The target was AcpXL, an acyl carrier protein from Pseudomonadota. Its binding site combined helical and loop segments, with hydrophobic side chains lying beside several acidic ones. The binder was a helical miniprotein of 84 residues.

Target sequence: MQSQKQILEMICSHLEKIKPEAVGIGPDTDLIQELGLESLQVMDLVMELEDEFDLSVPLNRLADVHTPAQLAQCISALLEPTDGVV

Starting binder sequence: DSGRYWERKKNRFLKTEDERIRRHVPEAEQAAAYGRVRHVKNKIEEFIPRIAEIDKLDDAGERSRQYKAILQEGRELEIEYANQ

Helices 1 and 3 of the binder faced the target's hydrophobic L40, M43, M47 and L59, and helix 1 also reached its acidic E50, D51 and D54. All structures and effects on binding were computed rather than measured. Each mutant was made from the current lead, initially the starting binder, and compared with it. Mutations always refer to binder positions.

The first mutant, S64N, replaced a helix 3 serine that only grazed target S39. Predicted binding after this mutation was essentially unchanged, and the starting binder remained the current lead. The asparagine formed hydrogen bonds with the backbone and side chain of target S39, and binder E78 gained one with target N60, but these additions brought no evident advantage.

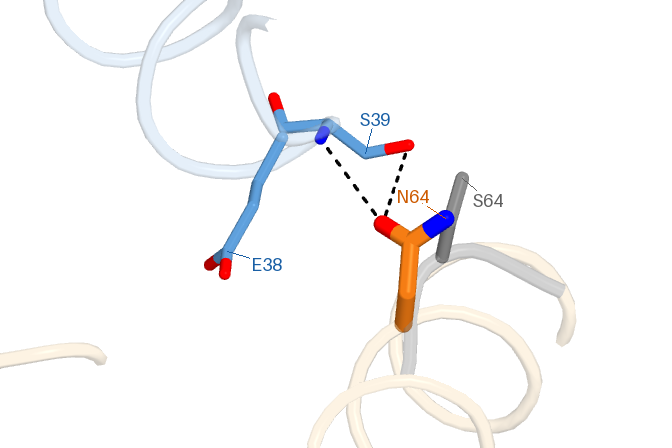
S64N beside target E38 and S39, with the old side chain in gray, the new one in orange and target residues in blue. Throughout, dashed lines are the polar contacts of just the one model drawn; the text follows the consensus of the predictions, so the two can differ.

D1S changed the N-terminal aspartate, which had no stable contact with the target. The prediction was that binding would improve, and this mutant became the current lead. The serine lightly touched target L40 and D44, while binder Y5, R8 and K68 gained packing against target M47, D51 and S39, respectively. Removing a negative charge near target D44 may have let the binder settle closer.

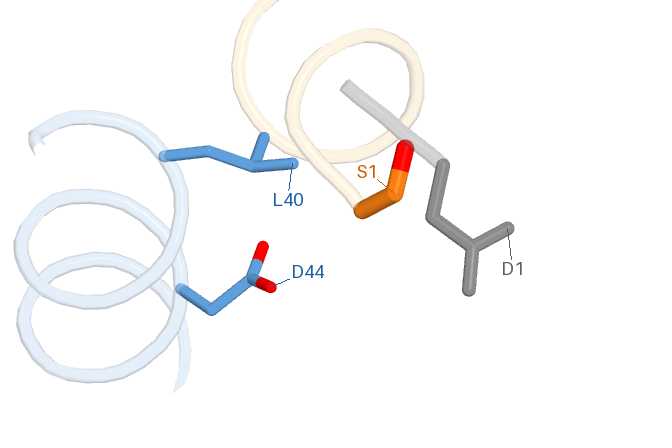
D1S shown with target L40 and D44.

E78Y replaced a helix 3 glutamate that lay against target P58 and L59 and formed hydrogen bonds with the backbone of L59 and N60 and the side chain of N60. It greatly weakened predicted affinity and was not kept. The mutant could not be placed reliably on the target. A bulky ring probably could not reproduce the glutamate's close polar fit.

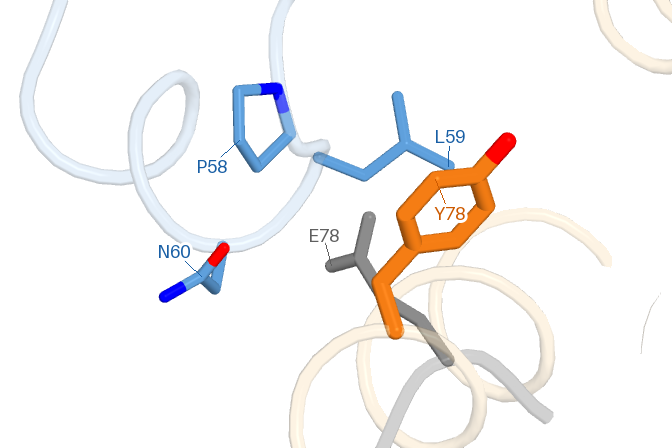
E78Y shown with target P58, L59 and N60.

S2D altered a serine at the start of helix 1 that made slight contact with target L40. Its computed effect on binding was unfavorable, so the serine stayed. The aspartate packed against target L40 but brought a negative charge close to target D44, and the repulsion probably outweighed the added contact.

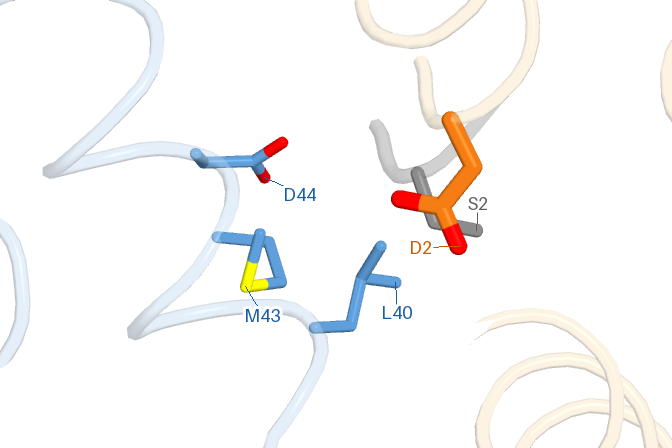
S2D shown with target L40, M43 and D44.

Y5E replaced a helix 1 tyrosine that rested on target M43 and M47. With this mutation, predicted affinity fell sharply, and the current lead was retained. No dependable bound arrangement emerged. Methionines pack well against aromatic rings, so the likely cost was the exchange of that surface for a charge poorly suited to a hydrophobic patch.

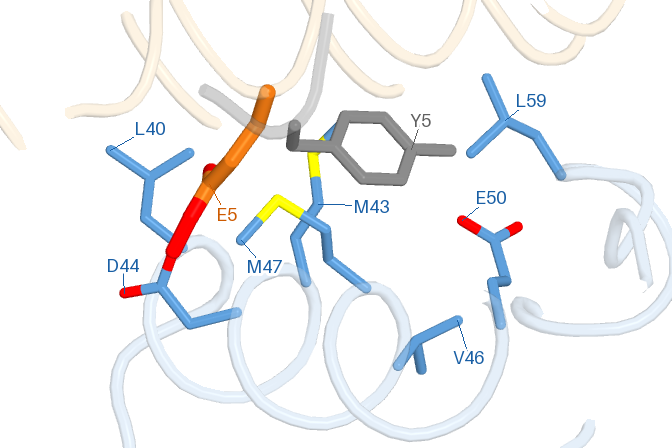
Y5E shown with nearby target residues, including M43, M47 and L59.

R12M changed a helix 1 arginine that formed salt bridges with target D51 and D54, hydrogen-bonded to the backbone of target E50 and L55, and packed along D54, L55 and S56. Modelled binding was reduced, and the arginine was kept. Methionine only brushed target D54, L55 and S56, while binder L71 and I79 lost their packing on target M43 and N60. The loss probably reflected methionine's inability to supply either a charge or side-chain hydrogen bond donors.

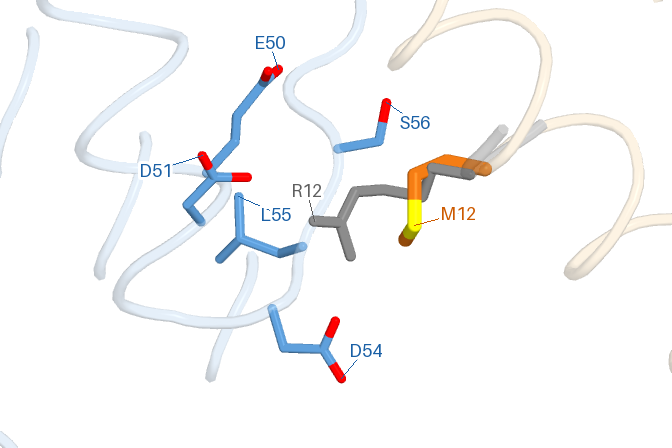
R12M shown with target E50, D51, D54, L55 and S56.

R4Y replaced a helix 1 arginine that lay against target M47. Binding was expected to suffer, and the mutation was set aside. The tyrosine still packed on target M47, although binder I79 lost its contact with target N60. The contacts at position 4 itself did not explain the decline.

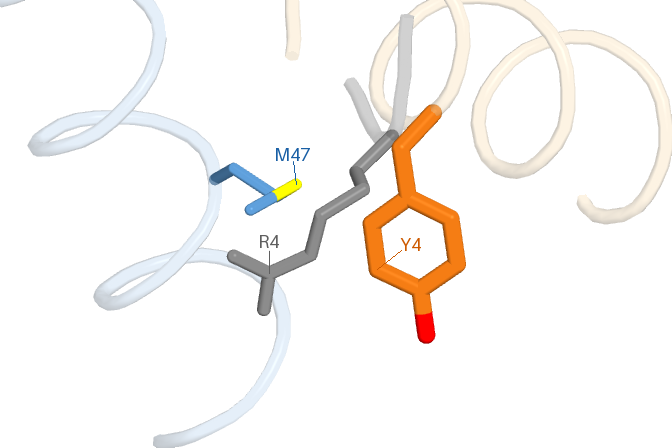
R4Y shown with target M47.

S64E put glutamate in place of the helix 3 serine that grazed target S39. It improved predicted affinity and joined D1S in the current lead. The glutamate packed against target S39 and hydrogen-bonded to its backbone and side chain, while binder K68 and I79 lost their packing on target S39 and N60. Asparagine had made similar bonds without benefit, which suggested that a charged carboxylate was the better acceptor at the start of this target helix.

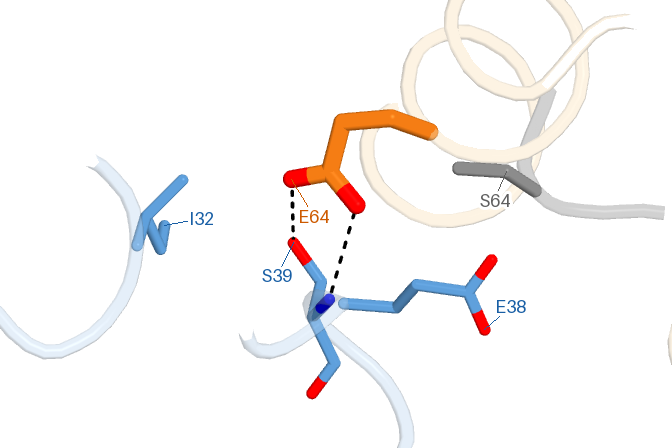
S64E shown with target I32, E38 and S39.

R4Y was then evaluated in the binder carrying E64, where the arginine still rested on target M47. The predicted effect on binding was unfavorable, and R4 was retained. Tyrosine again preserved the contact with target M47, so the penalty recurred in a second background without a visible cause.

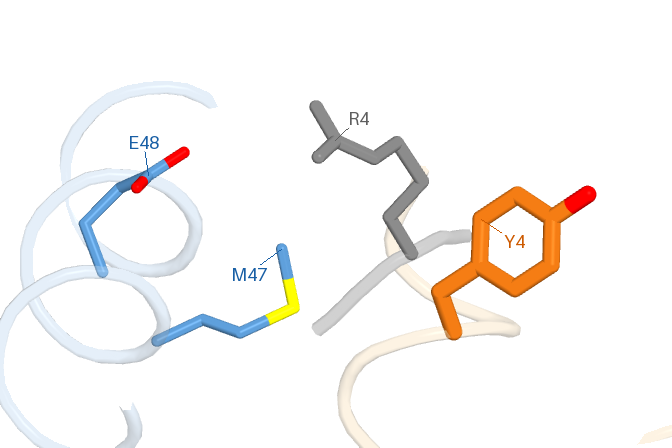
R4Y shown with target M47 and E48.

R8N and K15R were introduced together in helix 1. Binder R8 had packed on target M47 and formed a salt bridge with target D51, whereas K15 had no persistent contact. With both mutations, predicted affinity rose, and the double mutant became the current lead. N8 kept the packing and hydrogen-bonded to target D51, and R15 formed a salt bridge with target D54. Binder S2 and R12 also gained packing on target L40 and E50. The new bridge may have helped, but neither mutation was tested alone.

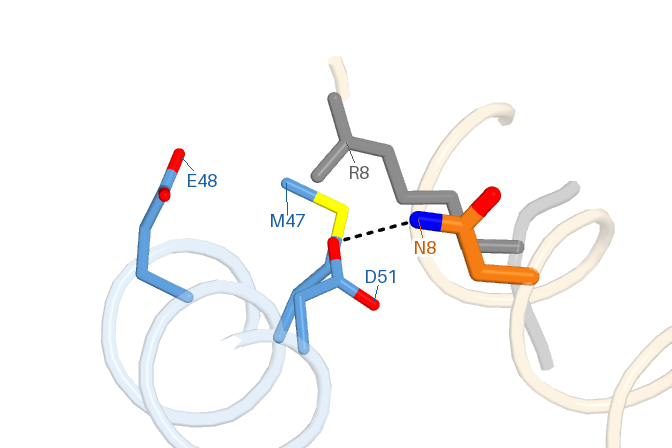
R8N shown with target M47, E48 and D51.

R12L replaced the arginine that bridged target D51 and D54, packed on target E50, L55 and S56, and hydrogen-bonded to the E50 backbone. Computed binding after the change was weaker, and R12 stayed. Leucine touched only target S56, and binder R75 lost its packing on target N60. As with methionine, a nonpolar side chain appeared to be a poor partner for this acidic patch.

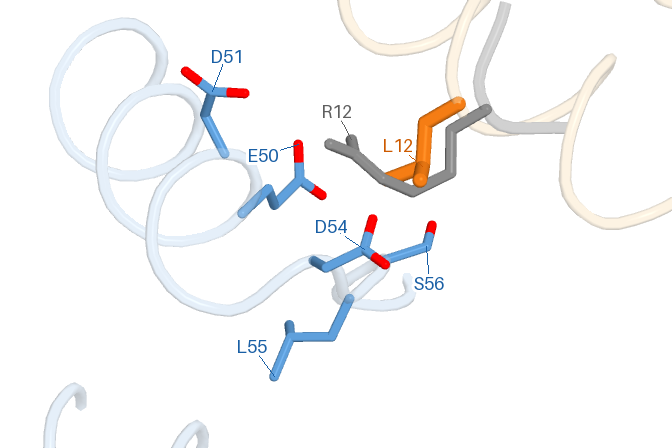
R12L shown with target E50, D51, D54, L55 and S56.

S2L and R15Y together replaced a serine that packed on target L40 and the arginine paired with target D54. Binding was predicted to stay about the same, and neither was carried forward. L2 packed on target M43, and the backbone of binder S1 gained a hydrogen bond to target D44. However, Y15 made no lasting contact, and binder N8 lost its packing on target M47 and its bond to D51. Gains near the N-terminus may have offset losses farther along the helix.

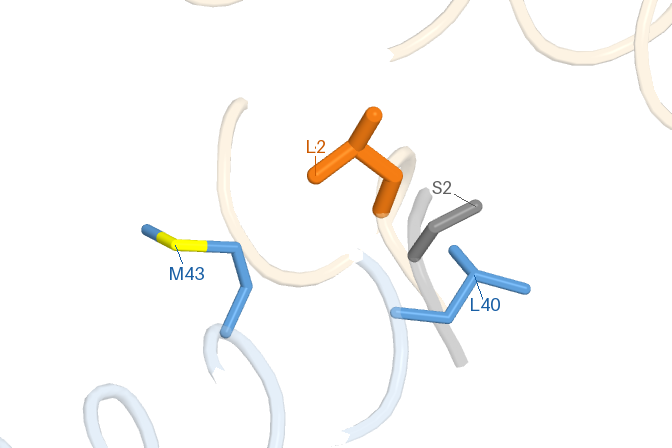
S2L shown with target L40 and M43.

I79L exchanged a helix 3 isoleucine, which lay against target N60, for its isomer. It left predicted affinity about as it was, and the current lead stood. Leucine made the same contact, and binder E78 gained a hydrogen bond to target N60. The position seemed to accept either branching pattern.

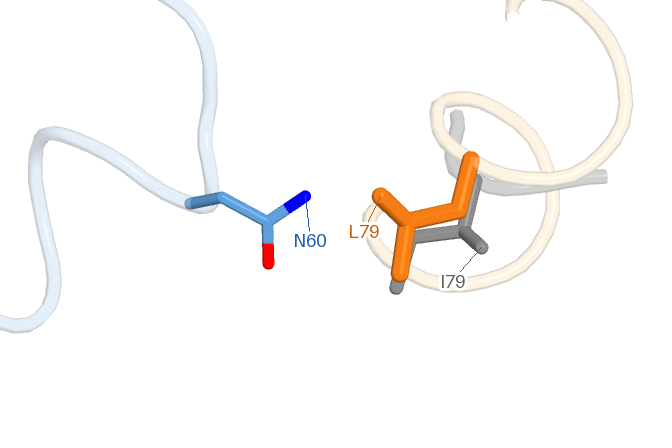
I79L shown with target N60.

S2M replaced the serine resting on target L40. Its modelled effect on binding was favorable, and it was adopted into the current lead. Methionine packed across target S39, L40 and M43, and the binder S1 backbone hydrogen-bonded to target D44. Binder N8 lost its packing on target M47 and its bond to D51, and binder R12 lost its bond to the target E50 backbone. A long, flexible, uncharged side chain probably covered enough hydrophobic surface to outweigh those losses.

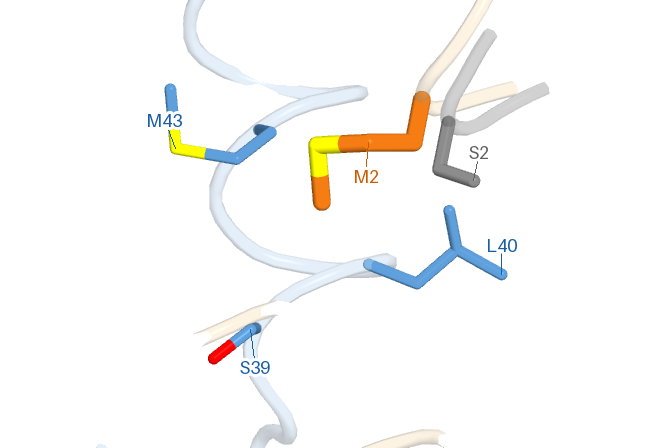
S2M shown with target S39, L40 and M43.

L71F enlarged a helix 3 leucine that packed on target M43. With this mutation, predicted affinity dropped, and the leucine was kept. Phenylalanine reached both target M43 and L59, and binder R75 gained hydrogen bonds to target N60. These added contacts did not account for the result, although the rigid ring may have fitted the space less comfortably.

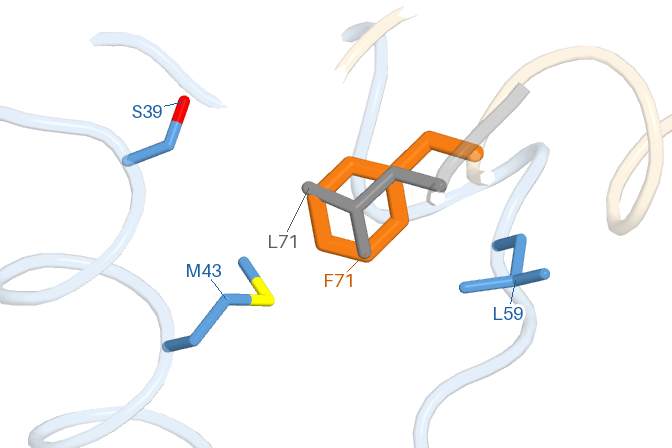
L71F shown with target S39, M43 and L59.

E78P replaced the glutamate that packed on target P58 and L59 and hydrogen-bonded to L59 and N60. Predicted binding was greatly reduced, and the mutation was discarded. Proline made no stable target contact, while binder E80 came to rest on target P58. Loss of the glutamate's hydrogen bonds was the likely cause, as with tyrosine, and proline may also have distorted helix 3.

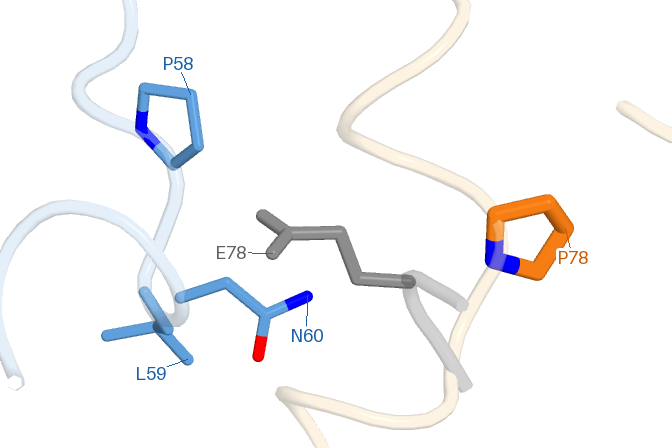
E78P shown with target P58, L59 and N60.

R4E reversed the charge of the arginine lying against target M47. Binding was expected to be largely unaffected, and the current lead kept R4. Glutamate also packed on target M47. Taken with the tyrosine results, this suggested that a flexible side chain mattered more here than the sign of its charge.

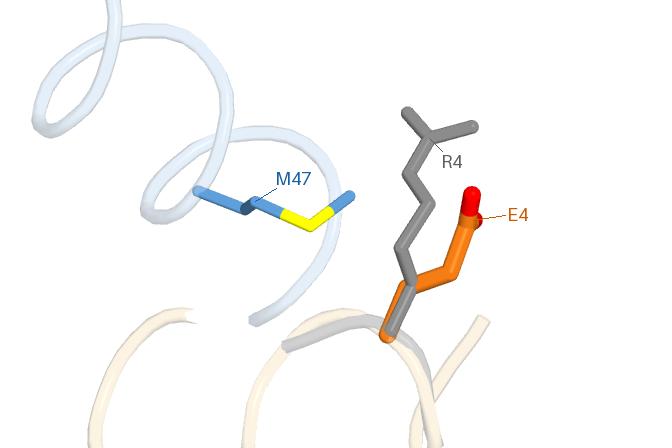
R4E shown with target M47.

N8R and E78Y were combined in one mutant. Binder N8 by then only skimmed target M47 and D51, while E78 retained its packing and hydrogen bonds along target P58, L59 and N60. The pair severely weakened predicted affinity and was not adopted. The complex could not be modelled with confidence. E78Y was the likelier cause, since it had produced the same outcome alone in an earlier binder that contained R8.

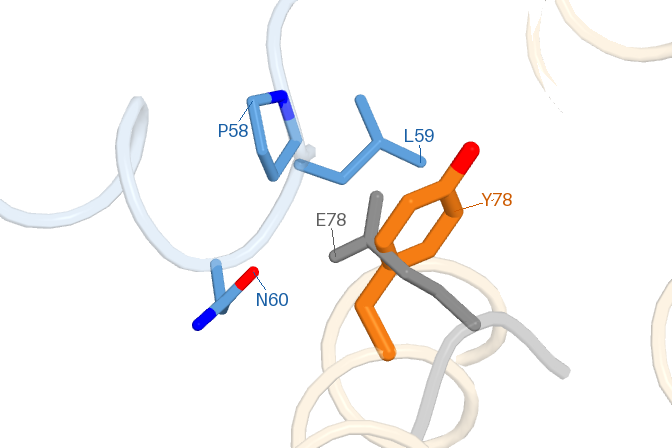
E78Y from the double mutant, shown with target P58, L59 and N60.

E64R reversed the charge of the glutamate that packed on target E38 and S39 and hydrogen-bonded to the S39 backbone and side chain, close to the like charge of E38. Its computed effect on binding was strongly unfavorable, and E64 was retained. Arginine made only glancing contact with target E38, and binder M2 lost its packing on target M43. A carboxylate accepting hydrogen bonds from target S39 apparently mattered more than complementing the neighboring charge.

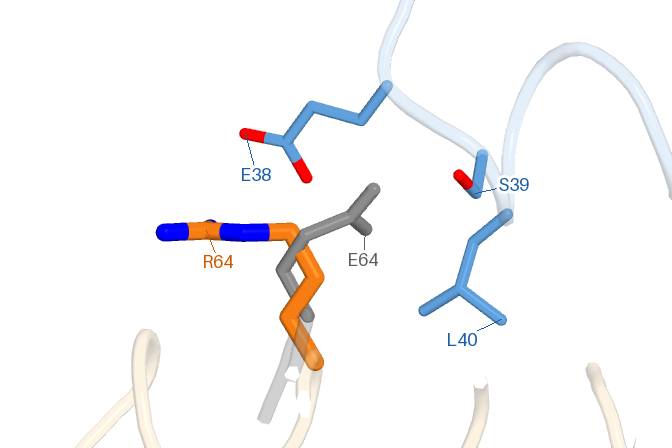
E64R shown with target E38, S39 and L40.

The best design overall carried D1S, S2M, R8N, K15R and S64E. Its predicted binding was far better than that of the starting binder, and its interface was modelled with confidence.

Final binder sequence: SMGRYWENKKNRFLRTEDERIRRHVPEAEQAAAYGRVRHVKNKIEEFIPRIAEIDKLDDAGERERQYKAILQEGRELEIEYANQ

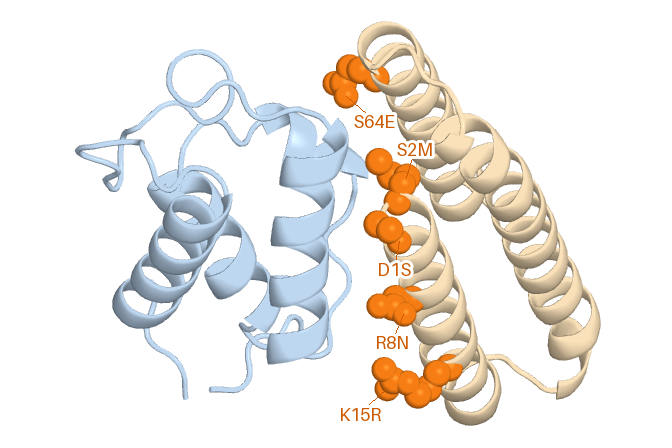
The final complex, with the target in pale blue, the binder in pale orange and the side chains that differ from the start as orange spheres.

The predictions favored a binder that covered the target's L40, M43 and M47 with methionine at position 2, tyrosine at 5 and leucine at 71, and placed an uncharged serine at position 1 near target D44. Opposite target D51 and D54 they favored arginine at 12. Arginine at 15 also paired with target D54, although its benefit was seen only together with R8N. On helix 3 they favored glutamates as hydrogen bond acceptors, at 64 for target S39 and at 78 for target L59 and N60. Binder K9 formed a salt bridge with target E50, and binder W6 and R75 packed on target L59, but these positions were never varied.

The predictions tolerated glutamate at binder position 4 and leucine at 79. They disfavored aspartate at 1 or 2, nonpolar replacements at 12, and the aromatic residues tried at 4 and 71. The largest predicted penalties came from glutamate at 5, arginine at 64, and tyrosine or proline at 78.